# Side-chain requirements of a minibinder against a ChsH2 OB-fold protein

The starting design was a 69-residue minibinder, modelled against the ChsH2 C-terminal OB-fold domain-containing protein of a Betaproteobacteria bacterium. All structures and binding outcomes described here came from computation, not measurement.

Target sequence: MSDLMQQSPLGVYYEHCKKGELAYQVCTDDNTPVFYPRAVAPGTGSARLEWRVSKGLGTVYATTVMHYRNEPPLNVALIDLDEGFRMMSRVEDIDPMDVKIGMRVKVRIHPGDDKLPPYPVFTPLLHKEGSPQGGGGGEGRSK

Starting binder: NYAHLSDEEAARVAREILARNGVDVDALISKDPYMAENIRNLFRYFVEALKEGDEDLMEQMIAFFQRLQ

The two are predicted to dock like this:
Amino acid sequence: MSDLMQQSPLGVYYEHCKKGELAYQVCTDDNTPVFYPRAVAPGTGSARLEWRVSKGLGTVYATTVMHYRNEPPLNVALIDLDEGFRMMSRVEDIDPMDVKIGMRVKVRIHPGDDKLPPYPVFTPLLHKEGSPQGGGGGEGRSK
Amino acid sequence: NYAHLSDEEAARVAREILARNGVDVDALISKDPYMAENIRNLFRYFVEALKEGDEDLMEQMIAFFQRLQ
């Protein structure tokens, strides 16, 4: 079972996740990204797909908060990766209600659990080491 | 393919696609009134993906809707 998964497009995708990488494919006939793992490109039917590793940088295109009665709220977001593909995921390390359209994010590979292999999520991309802290104890200074 | 549909036409096609994949979006909205507006927002984004021809995103969103049921 596991060997077949490793050799399938989905298996290749998850092997990259295990390495901390968000992989996608490119159709070399027209240089279009194909994110969801496939044997053939959906638009052309071409089998000329090559794997790439995303830099993991993206922008929140859409966001919402899902509520379940007995669990904390969960962010659900559509992320535009800089490489030109869109994926559904979530943004972590931020209050789900504070995720905004246009927010810059970076991928992090969640380790998964007993039921799920490692998979990508996103975190806010802090500009230049959290610019508000760049003032070095600026609060209370009388400069 | 679907870029020129009106919003109403695209929504009907989107419901049909979801139904063929076992998703009744109106039932999802009725199931949990606390999430109804958010599910409507996700459905609107699904309609946008349909009009843009983004099959990869559509497949991801179908799977998400299936898990909500």

The binder laid its third and fourth helices across the target's strands and neighbouring loops. From helix 3, M35, N38, L42 and Y45 covered target residues A62, T64, M66 and L78. From helix 4, L57, M61 and F64 met the target's hydrophobic V76, L78 and M88, while Q60 hydrogen-bonded to its backbone. Binder E52 formed a salt bridge with target R86, as did D56 and E59 with target R38. Each mutation was made in, and compared with, the best design so far, termed the parent.

## Trial 1: E59W

E59W weakened predicted binding. The glutamate on helix 4 had paired with target R38, whereas the tryptophan variant could not be placed reliably. Exchanging a negative charge for a bulky neutral ring probably cost that salt bridge.

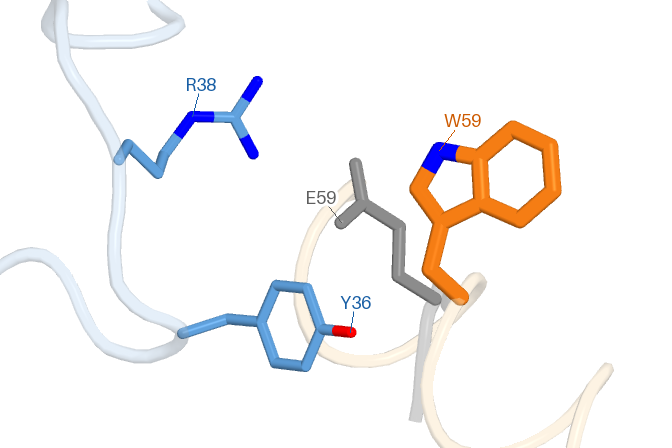
E59W beside target Y36 and R38, with the old side chain in gray, the new one in orange and target residues in blue. Throughout, dashed lines are the polar contacts of just the one model drawn; only those that persist from model to model count as bonds in the text.

## Trial 2: Q60F

With Q60F, predicted binding was much weaker. The glutamine had packed against target F35, Y36 and M87 and hydrogen-bonded to the backbone of M88. The variant's position was uncertain, but a phenyl ring cannot make that bond and may have left a backbone group unpartnered.

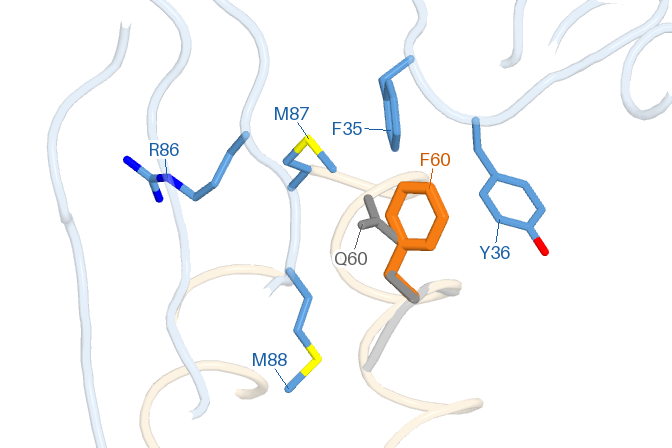
Q60F laid onto the parent's pose, near target F35, Y36, M87 and M88.

## Trial 3: L42K

L42K sharply reduced predicted binding. The leucine on helix 3 had rested on target T64, and no dependable pose emerged with lysine. A charge was probably costly to bury so near the target's hydrophobic side chains.

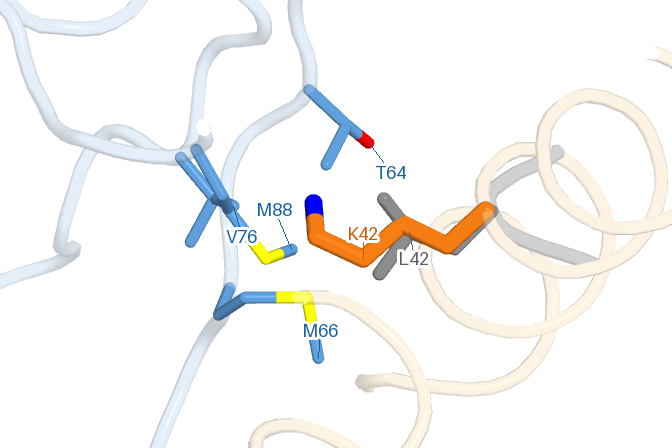
L42K superimposed on the parent's pose, with target T64, M66, V76 and M88.

## Trial 4: Q60H

Predicted binding fell steeply with Q60H, and the binder's placement became uncertain. Histidine can form hydrogen bonds, so polarity alone appeared insufficient here. Both rings tried probably lacked the reach and flexibility with which glutamine met the backbone of target M88.

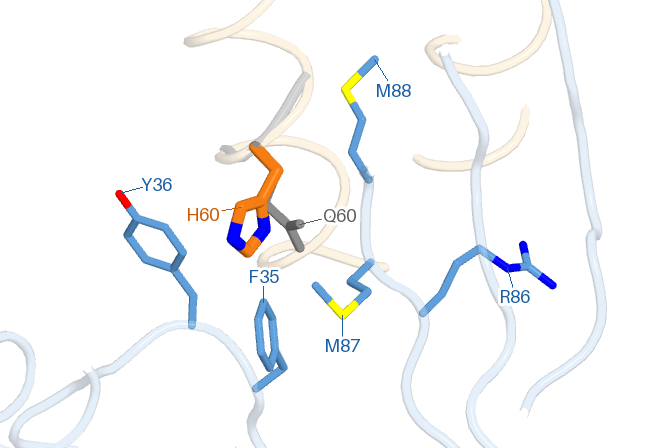
Q60H laid onto the parent's pose, near target F35, Y36, M87 and M88.

## Trial 5: M61L

M61L made predicted binding far weaker. The methionine on helix 4 had packed against target M88, while the leucine variant had no well-defined pose. Although similarly hydrophobic, leucine is shorter and branched, which suggested that shape mattered here.

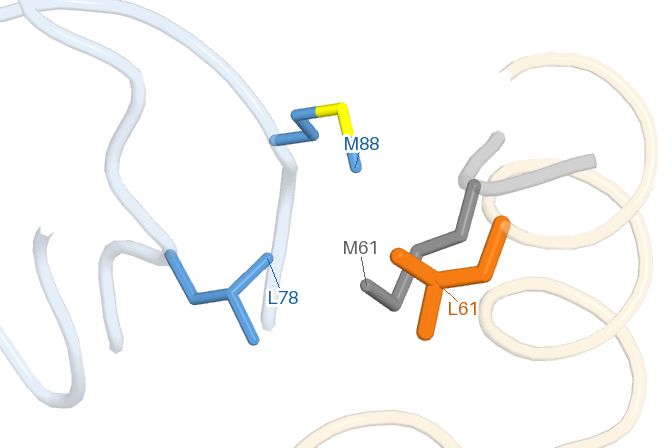
M61L with target L78 and M88.

## Trial 6: M61F

M61F left predicted binding essentially unchanged. Phenylalanine preserved methionine's contact with target M88 and also reached L78. The pocket seemed to have room for a flat ring, but the extra contact brought no benefit, and methionine was retained.

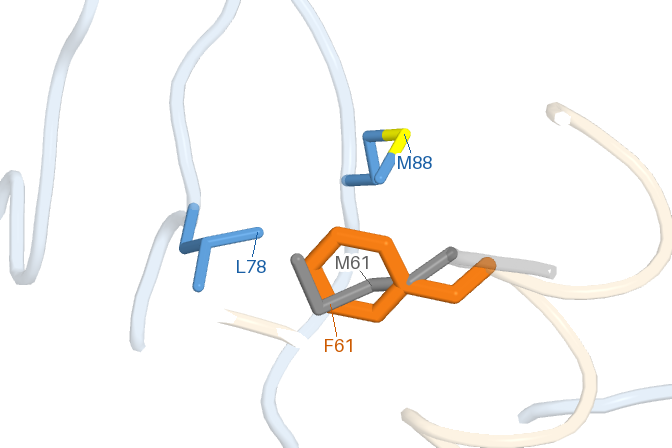
M61F with target L78 and M88.

## Trial 7: M35L

Predicted binding was reduced by M35L. The methionine on helix 3 had lain against target M66, and leucine left the complex poorly defined. A shorter, branched side chain may have followed this surface less well.

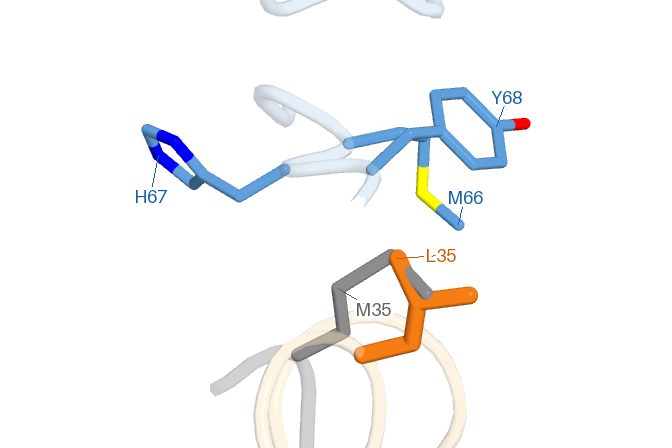
M35L beside target M66, H67 and Y68.

## Trial 8: M35K

M35K improved predicted binding and became the new parent. Where methionine had touched target M66, lysine packed against Y68 in the adjoining loop. Binder D56 also gained packing on target F35, and binder F64 on target M66. Lysine is long and unbranched like methionine, and it can lay its carbon chain along an aromatic ring with its charge exposed, which may explain its advantage.

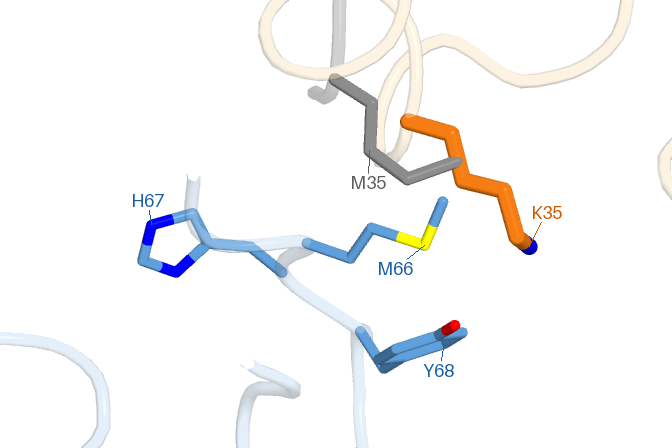
M35K beside target M66, H67 and Y68.

## Trial 9: P33D

Predicted binding was stronger with P33D, which was carried forward alongside M35K. Neither proline nor aspartate at this loop position touched the target consistently, so contacts did not explain the gain. An effect on the loop leading into helix 3 was one possibility.

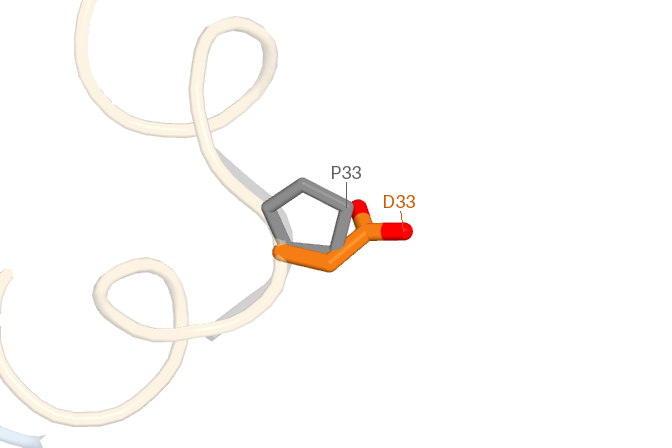
P33D, with no target residue close enough to be drawn.

## Trial 10: Y45H

Y45H gave weaker predicted binding. Histidine packed on target A62 and L78 as tyrosine had, but further along helix 3, N38 lost its packing on target V65 and N41 its hydrogen bond to target T64. The smaller, more polar ring may have seated the helix less securely.

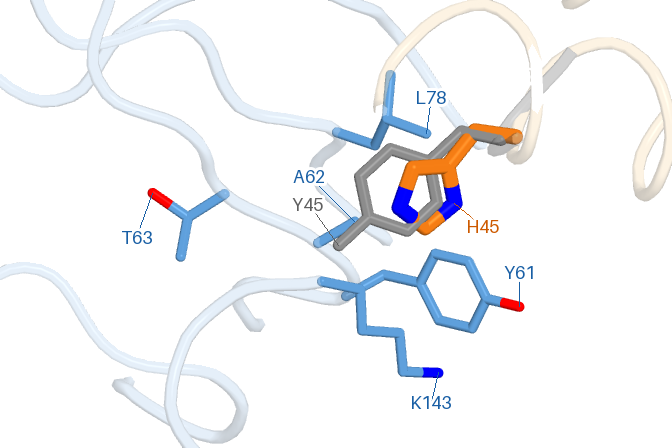
Y45H among target Y61, A62, T63 and L78.

## Trial 11: Y34P

Y34P lowered predicted binding. In the parent, this loop tyrosine spanned target H67, Y68 and R69, whereas proline reached only the latter two. The smaller contact surface, or proline's constraint on the backbone, could account for the decline.

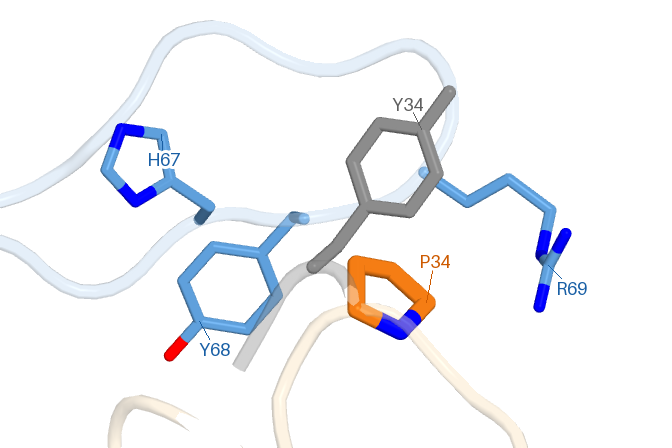
Y34P against target H67, Y68 and R69.

## Trial 12: M61F

Introduced into the P33D/M35K parent, M61F reduced predicted binding. Methionine only grazed target M88 in this background, while phenylalanine packed on both L78 and M88. The contacts therefore did not explain the loss. The same mutation had been neutral earlier, suggesting that its effect depended on the rest of the binder.

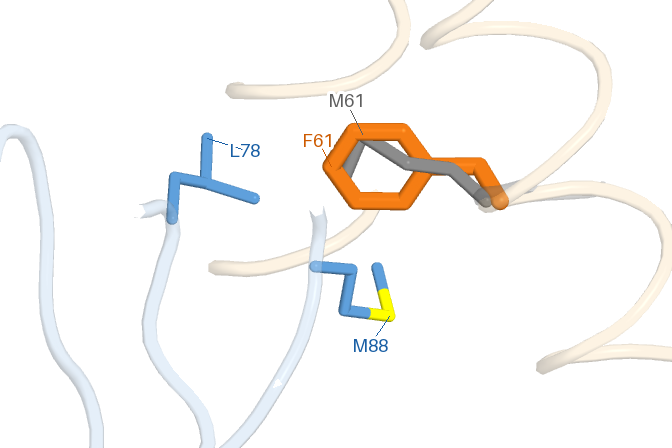
M61F with target L78 and M88.

## Trial 13: N38G

N38G greatly strengthened predicted binding, and the parent became P33D/M35K/N38G. The asparagine on helix 3 had hydrogen-bonded to target T64 and the backbone of V65, and had packed on V65 and M66. Glycine merely brushed these residues. Meanwhile, binder M61 gained firmer packing on target M88, and binder F64 lost contact with target M66.

Glycine usually destabilizes a helix, but removing the side chain may have let this one settle better against the strand. Asparagine's hydrogen bonds may also have failed to repay the cost of burying its amide.

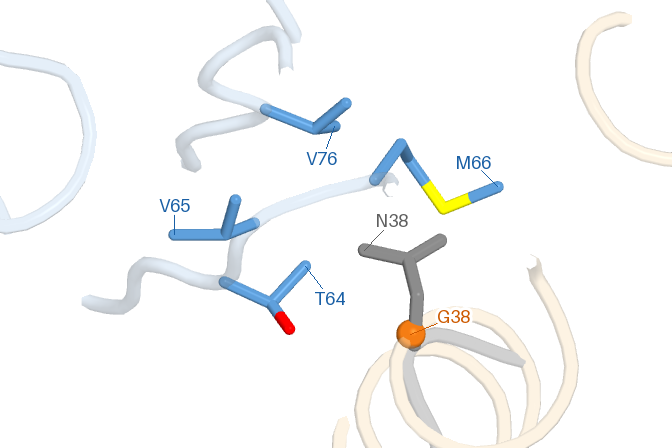
N38G facing target T64, V65, M66 and V76.

## Trial 14: M61N

Predicted binding was weaker after M61N. Asparagine still touched target M88, and binder F64 gained contact with target V76, but binder E52 lost its hydrogen bond to target Y61. With no replacement improving on methionine, its long, flexible chain appeared to fit best. Hydrophobicity alone was not the explanation, since leucine had caused a larger loss in its own parent.

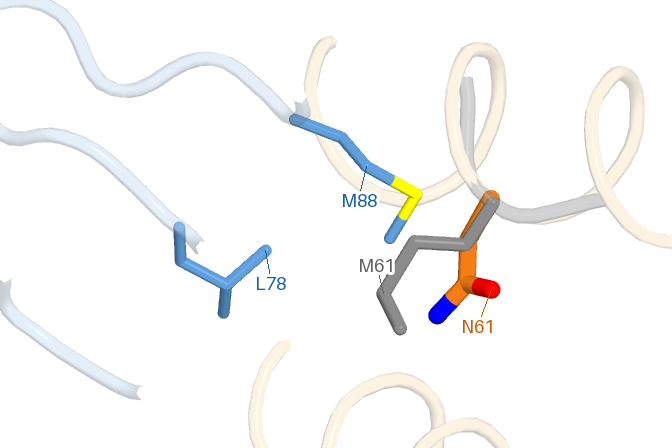
M61N with target L78 and M88.

## Trial 15: L57F

L57F caused a large drop in predicted binding. The leucine on helix 4 had packed on target L78, while phenylalanine also reached R86, M87 and M88. Binder L42, however, lost contact with target M88. The larger ring probably crowded the centre of the interface and disturbed the packing around it.

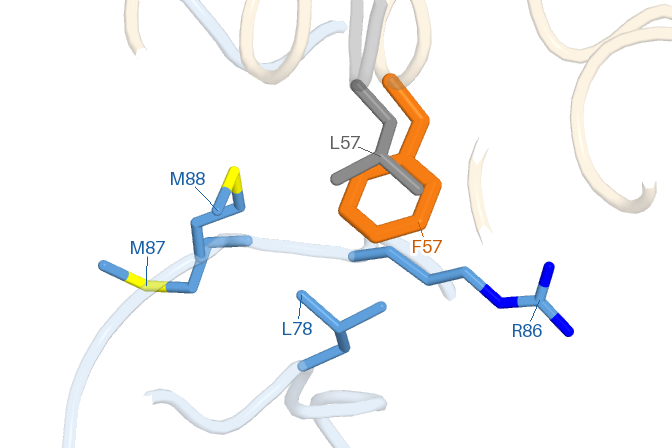
L57F among target L78, R86, M87 and M88.

## Trial 16: F64L

With F64L, predicted binding was greatly reduced. Both side chains touched target M88 from helix 4, but their neighbours rearranged. Binder L42 and M61 lost their packing on target M88, and binder Q60 lost a hydrogen bond to the backbone of target R86. New packing of binder Q60 on target M88 and binder L68 on target M66 did not compensate. The aromatic ring probably supported the whole hydrophobic cluster.

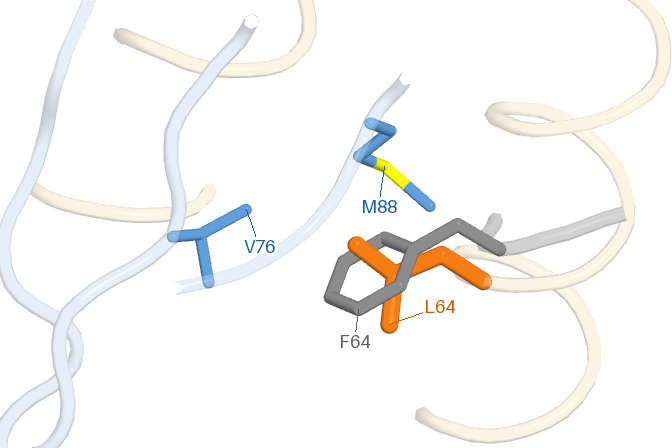
F64L beside target V76 and M88.

## Trial 17: D54E

D54E made no appreciable difference to predicted binding and was not kept. The loop aspartate had scarcely reached target R86, whereas the longer glutamate formed a salt bridge with it. That arginine already paired with binder E52, so a second partner may have added little.

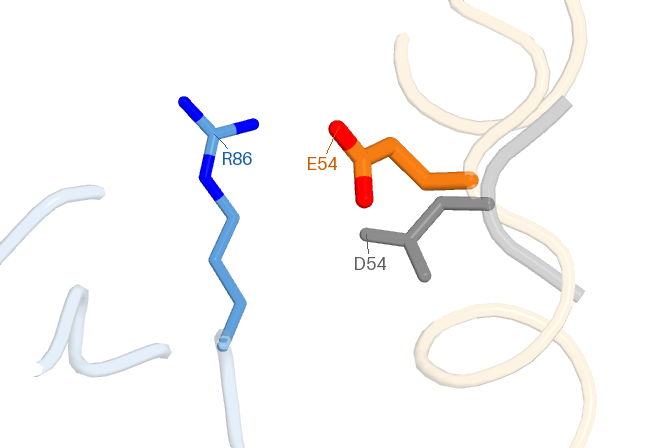
D54E near target R86.

## The final design and what the target favors

The best design was P33D/M35K/N38G, with much stronger predicted binding than the starting design and a confidently modelled interface.

Final binder: NYAHLSDEEAARVAREILARNGVDVDALISKDDYKAEGIRNLFRYFVEALKEGDEDLMEQMIAFFQRLQ

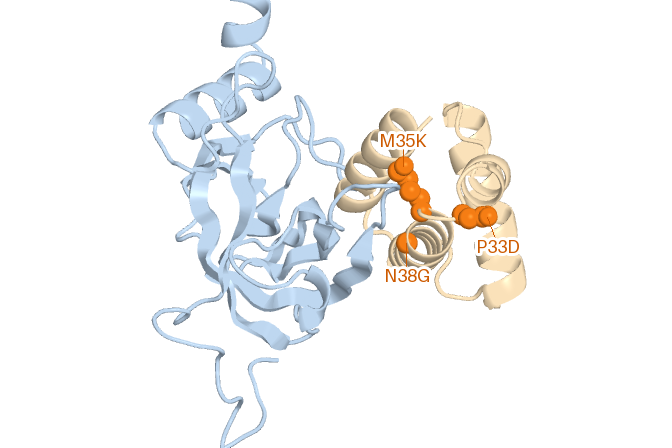
The final complex, with the target in pale blue, the binder in pale orange and the mutated positions as orange spheres.

The predictions favored a closely fitted hydrophobic centre over target V76, L78 and M88, built from binder L42, L57, M61 and F64. Leucine suited positions 42 and 57, flexible methionine 61, and an aromatic ring 64. Beside them, binder Q60 supplied an amide that bonded to the target backbone at R86 and M88, and neither ring tried could replace it.

Along the target's strand from A62 to M66, the predictions favored tyrosine at binder position 45 and glycine at 38. The target's H67–R69 loop was best met by the broad ring of binder Y34 and the long chain of K35, with aspartate preferred at 33 despite making no steady contact. Acidic binder residues faced the target's arginines, D56 and E59 at R38 and E52 at R86, although of these three only E59 was tested.

The predictions disfavored a charge at binder position 42, loss of the charge at 59, leucine in place of either interface methionine, extra bulk at 57, and smaller side chains at 34, 45 or 64. Additional contacts were no guarantee of stronger predicted binding, and the largest gain came from removing a side chain.